Stepwise mutation of a nanobody against a bacterial zinc ribbon protein

The target is a putative zinc ribbon domain-containing protein from bacteria.

Target sequence: MDFCQSCGMPLENPGDHGTGSDGGIDNDYWCHCLVAGRFTEPDITMEEMIDKVVGYMENHADIPKGQARPMLVTFMPTLKRWKGEGYFPPTLKHKN

Starting nanobody, numbered sequentially along the chain: EVQLVESGGGLVQAGGSLRLSCVASGITSSLEFMAWYRQPPGNERDWVATIFDDRTLYADSVKGRFTVSRDNAKNTLYLQMNSLEPEDTATYYCWDYKRMIWGQGTLVTVSS

All structures and effects described here come from computation, with no experimental measurement.

Step 1. The Y97R mutation in CDR3 reduces predicted affinity for the target. Binder Tyr97 lies against the target's Phe3, Pro10, Met57 and Met71 and hydrogen-bonds to the Gly8 backbone, whereas arginine retains only Pro10. A flexible, charged side chain is probably a poor substitute for a ring in this largely nonpolar site. The starting design remains the parent.

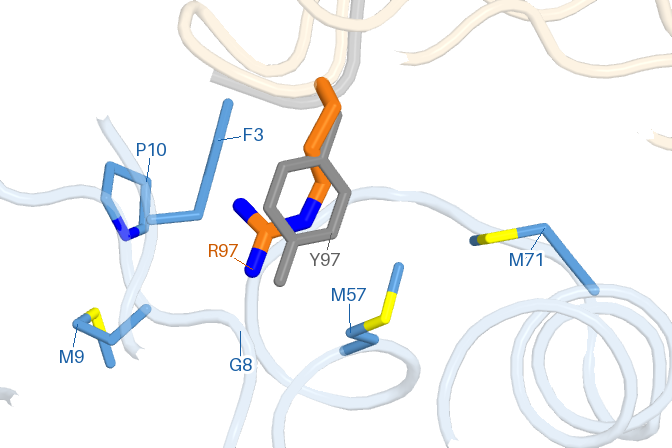
Y97R beside target Phe3, Gly8, Pro10, Met57 and Met71, with the old side chain gray, the new one orange and target residues blue. Each close-up shows one of several predicted models, with close polar atoms joined by dashes; some don't hold up in repeat predictions, and the text doesn't count them.

Step 2. The double mutant E32I and Y97F is classed as neutral in predicted affinity. Phe97 still meets target Phe3, Pro10 and Met57, but loses Met71 and the Gly8 hydrogen bond. In CDR1, Ile32 rests on target Asp2 and Phe3, where glutamate only grazed Asp2. The gain may offset the loss, and neither mutation is kept.

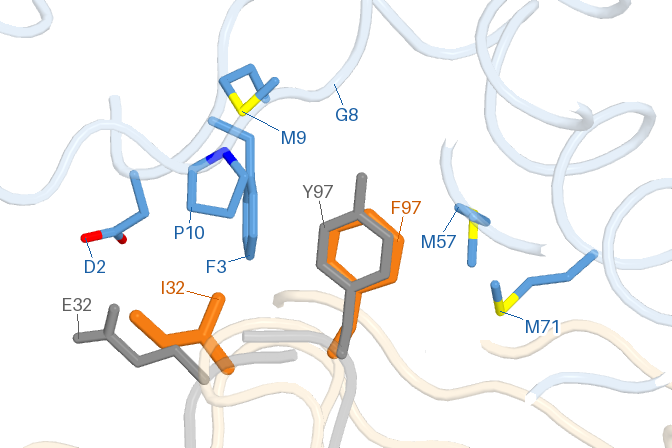
Y97F and E32I with target Asp2, Phe3, Pro10, Met57 and Met71.

Step 3. With L57V and W95S, the modelled association deteriorates sharply. In the parent, Leu57 of CDR2 covers target Thr74, Phe75 and Thr78, and Trp95 of CDR3 leans on target Met57 and Ile63. The variant has no reliable placement on the target. Both mutations shrink a hydrophobic side chain, serine drastically, but their effects cannot be separated. The parent stays.

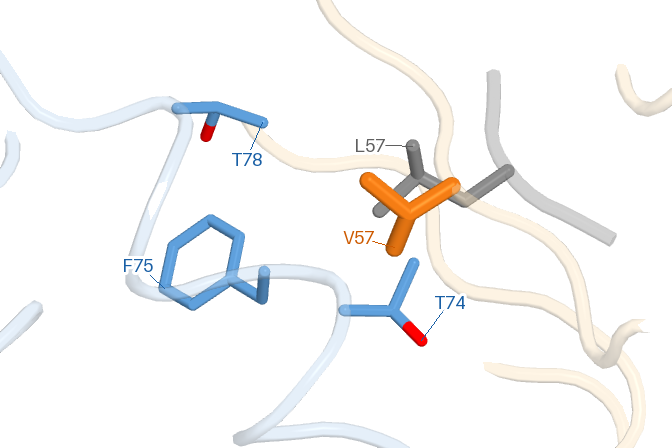
L57V with target Thr74, Phe75 and Thr78.

Step 4. The computation places L57H with Y97T level with the parent. His57 keeps only target Thr74, and Thr97 merely brushes target Met57 and Met71. New contacts elsewhere may compensate, including binder Glu44 on target Pro64 and binder Thr50 on target Met71. Even so, the contacts do not fully explain why losing the ring costs so little. Neither mutation is carried forward.

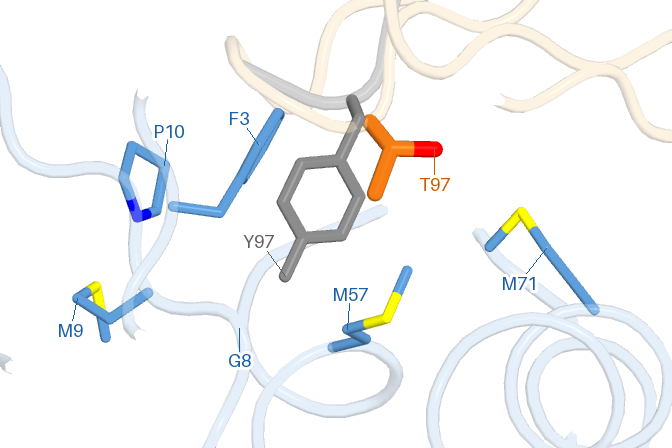
Y97T with target Phe3, Pro10, Met57 and Met71.

Step 5. Bearing F33K and D53E, the binder is predicted to bind much less strongly. Phe33 in CDR1 had rested on target Phe3, Met71 and Phe75, while Asp53 in CDR2 hardly reached target Met1. No dependable pose emerges for the variant. Putting a charge into that hydrophobic cluster is the likelier cause, although the pair leaves this unproven. Both are dropped.

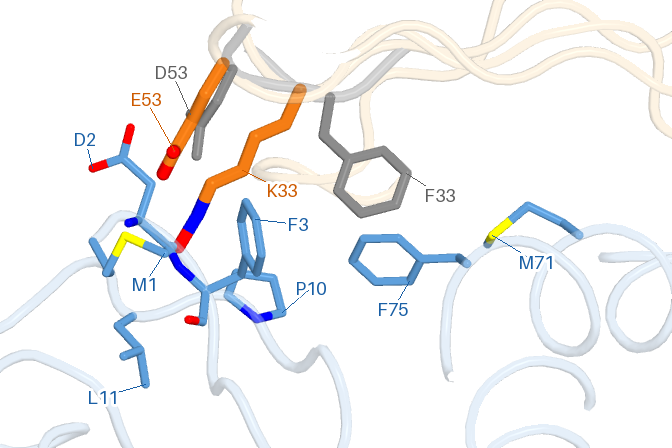
F33K and D53E with target Met1, Phe3, Met71 and Phe75.

Step 6. In silico, the affinity of the D53S and Y97K variant falls far below the parent's, and the model cannot settle on a complex. Binder Asp53 had little contact to lose, whereas Tyr97 bridged the target's N-terminal loop and its two methionines, Met57 and Met71. Lysine may suffer there as arginine seems to, though a contribution from D53S is possible. The parent is unchanged.

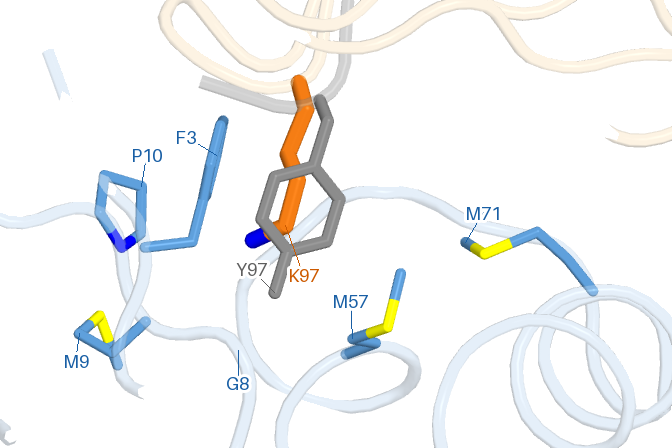
Y97K with target Phe3, Gly8, Pro10, Met57 and Met71.

Step 7. Together, F52Y and Y97Q are neutral for predicted affinity. Tyr52 in CDR2 keeps the contact with target Phe75 and adds a hydrogen bond to target Thr78. Gln97 holds only target Met57, and binder Tyr37 and Arg45 lose their bonds to target Gln67. The new hydrogen bond and added packing from binder Glu32, Trp95 and Lys98 may balance this. Neither mutation is retained.

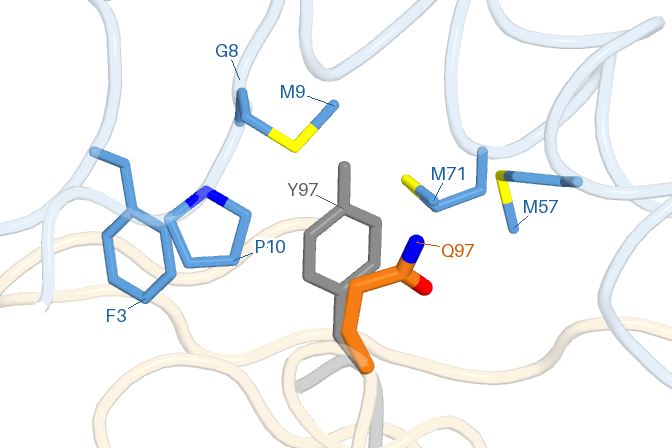
Y97Q with target Phe3, Gly8, Pro10, Met57 and Met71.

Step 8. The R55F mutant, in CDR2, also classes as neutral in the predictions. Arg55 hydrogen-bonds to the backbone of target Thr78 but sits near the like charge of target Lys83. Phenylalanine removes both features and finds no stable partner. The lost bond and relieved repulsion may cancel, or this position may simply matter little. Arg55 stays.

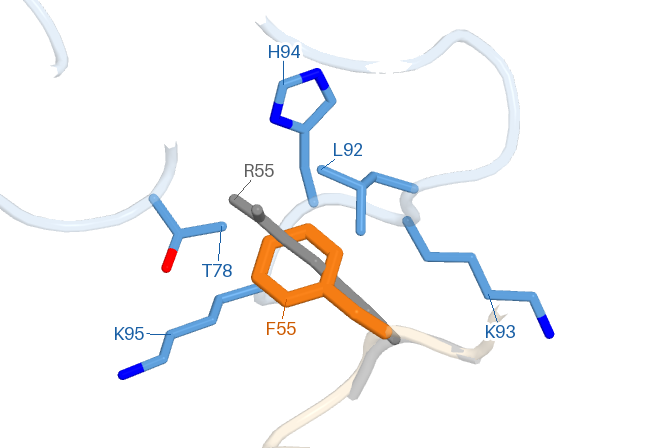
R55F near target Thr78 and Leu92 to Lys95, with the old binder laid onto the new pose.

Step 9. With Y97F alone, the modelled association weakens. Phe97 touches target Met57 and Met71 but loses Phe3, Pro10 and the Gly8 hydrogen bond. Since only a hydroxyl is removed, that group probably helps hold the ring against the target's N-terminal loop. The comparison also suggests that E32I was compensating in step 2. Tyr97 stays.

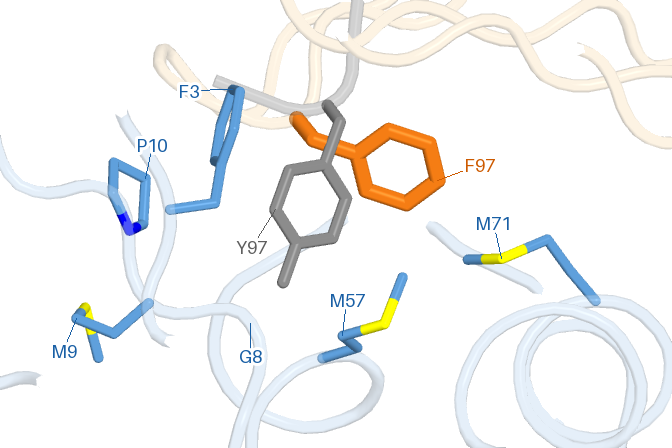
Y97F with target Phe3, Gly8, Pro10, Met57 and Met71.

Step 10. The computation ranks W95Y above the parent. Tryptophan contacted target Met57 and Ile63; tyrosine keeps Ile63 and hydrogen-bonds to the backbone of target Ala61. A smaller ring with a polar tip appears to suit this loop, even though some packing is lost elsewhere, including binder Phe33 on target Met71. This variant becomes the parent.

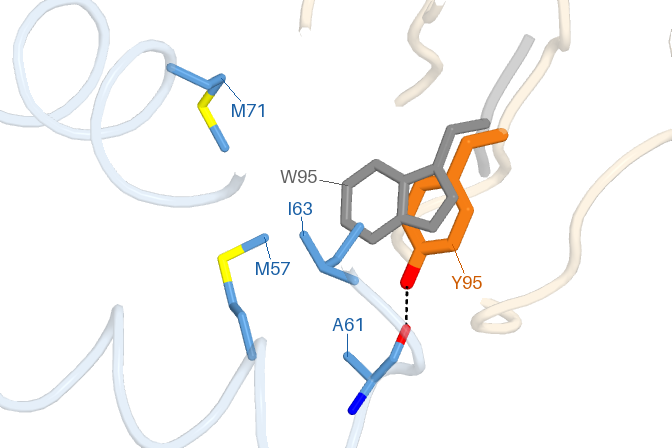
W95Y with target Met57, Ala61, Ile63 and Met71.

Step 11. Carrying R55Q and Y97L, the binder is expected to bind less strongly. Gln55 only skims target Thr78, giving up the backbone hydrogen bond. Tyr97 lies on target Met57 and Met71 in this parent, and leucine reaches only Met71. Given the tolerance of R55F, leucine is the likelier culprit, though it is not tested alone. Both are discarded.

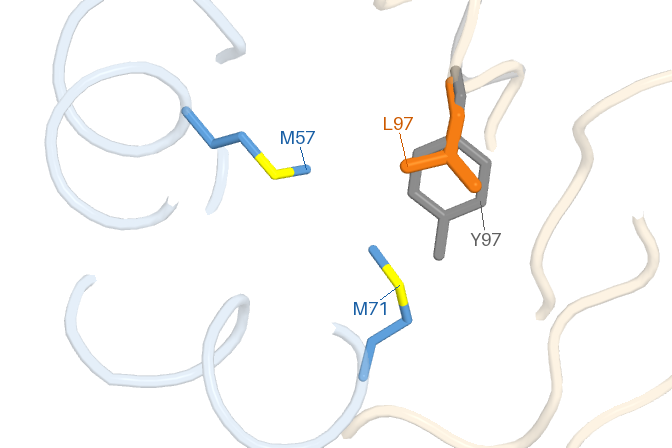
Y97L with target Met57 and Met71.

Step 12. In silico, affinity declines steeply with F33Q and Y95A, and no trustworthy pose is found. Binder Phe33 had contacted target Met1 and Phe75, while Tyr95 engaged target Ala61 and Ile63. Glutamine makes one site polar and alanine largely empties the other, so either could be responsible. The parent stands.

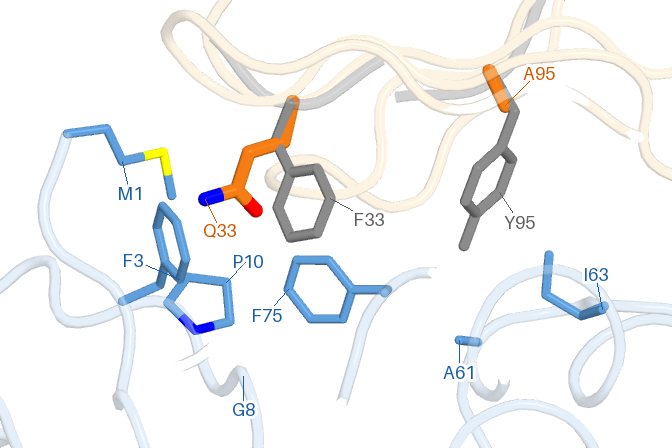
F33Q and Y95A with target Met1, Ala61, Ile63 and Phe75, the variant laid onto the earlier design's pose.

Step 13. The Y97G mutation greatly reduces predicted affinity, leaving the binder without a convincing placement. Glycine offers no side chain to target Met57 and Met71, and it may also loosen CDR3. Here a single mutation accounts for the loss, and it is not kept.

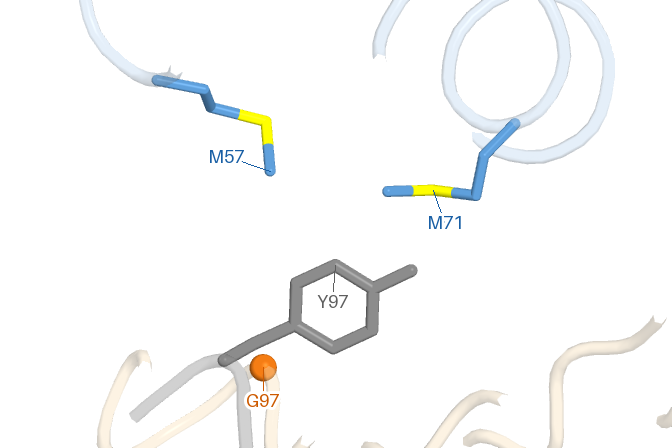
Y97G with target Met57 and Met71.

Step 14. The double mutant F33L and L57G is classed as affinity-enhancing in the model. Leu33 keeps target Phe75 but releases Met1, while Gly57 gives up Phe75 and scarcely reaches target Thr74. The pose shifts: binder Tyr95 loses its bond to target Ala61, and binder Glu32 settles on target Phe3 and Asp2, close to the latter's negative charge. Binder Tyr97 now spans target Phe3, Met57, Met71 and Phe75 and bonds to the Gly8 backbone. Smaller side chains may permit better seating, but neither mutation can be credited alone. Both enter the parent.

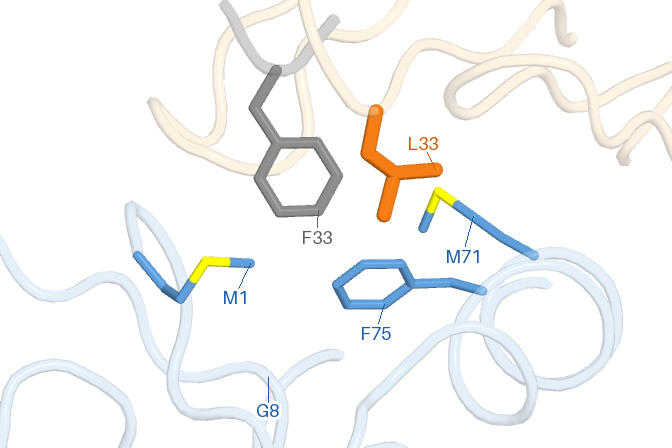
F33L with target Met1, Gly8, Met71 and Phe75.

Step 15. With E32F and Y97I, the predicted association worsens greatly. Phe32 removes the charge repulsion with target Asp2 but makes only glancing contact with target Phe3. Ile97 retains just target Met71, losing the other packing and the Gly8 hydrogen bond. That loss plausibly dominates, although the mutations are not separated. Neither is kept.

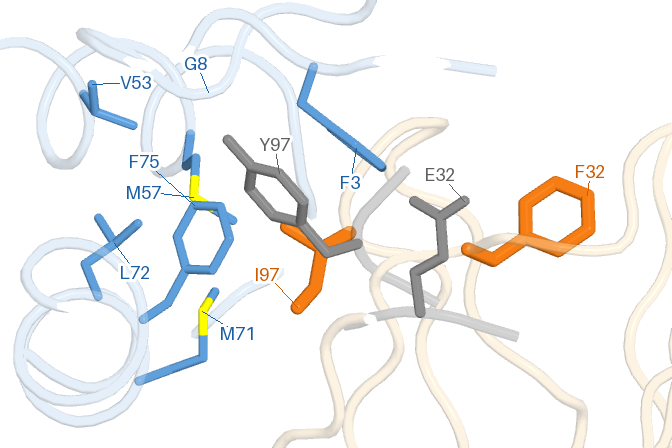
Y97I and E32F with target Phe3, Gly8, Met57, Met71 and Phe75.

Step 16. The computation puts S30G with E32K above the parent. Position 30 in CDR1 has no lasting target contact as either serine or glycine. Lys32 preserves the packing on target Asp2 and Phe3 and replaces repulsion with a salt bridge to Asp2. Charge reversal is the natural explanation, though glycine could also affect the loop. Both are carried forward.

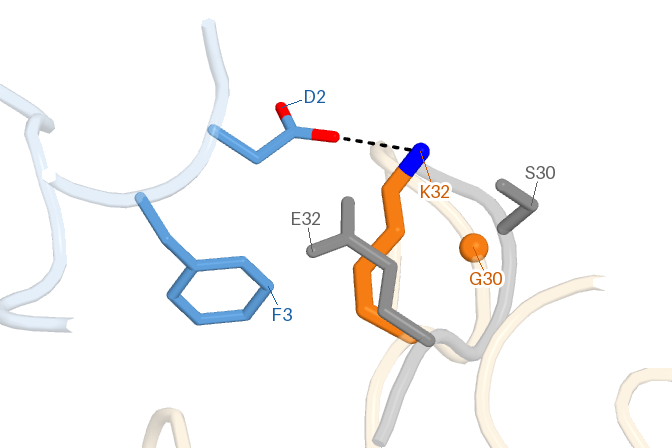
E32K and S30G with target Asp2 and Phe3.

The best design overall combines S30G, E32K, F33L, L57G and W95Y. It is predicted to bind far better than the starting nanobody, with a confidently modelled interface.

Final sequence: EVQLVESGGGLVQAGGSLRLSCVASGITSGLKLMAWYRQPPGNERDWVATIFDDRTGYADSVKGRFTVSRDNAKNTLYLQMNSLEPEDTATYYCYDYKRMIWGQGTLVTVSS

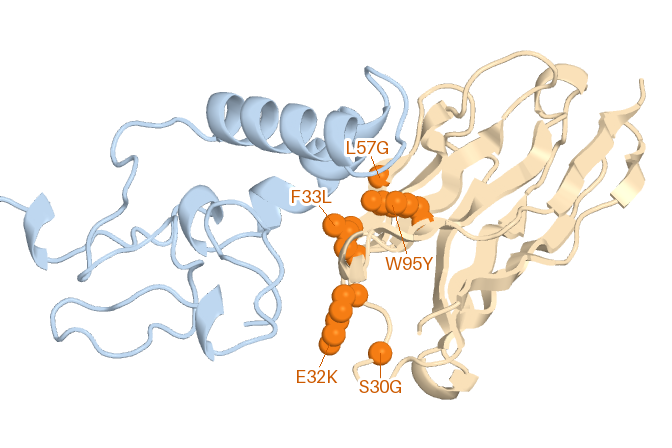
The final complex, with the target pale blue, the binder pale orange and side chains that differ from the start shown as orange spheres.

For this target, the predictions favor covering the hydrophobic surface formed by Phe3, Met57, Met71 and Phe75. Tyrosine suits binder position 97, where it can pack across that surface and bond to the target's Gly8 backbone. Some replacements break even alongside a second mutation, but none improves on it. Tyrosine is also favored at binder position 95, against target Met57, Ile63 and Met71. Position 33 appears to need a hydrophobic side chain facing target Phe75, with leucine sufficient, and position 32 favors lysine opposite target Asp2.

Binder positions 55 and 57 are more forgiving, and a small residue at 57 works alongside Leu33. Framework residues Tyr37, Trp47 and Trp102 hydrogen-bond to target Gln67 or Ala61 in the final model, though their importance is untested. The predictions argue against a positive charge or glycine at 97. More tentatively, because the evidence comes from paired mutations, they disfavor small residues at 95, polar or charged ones at 33, and an acidic side chain beside the target's Asp2.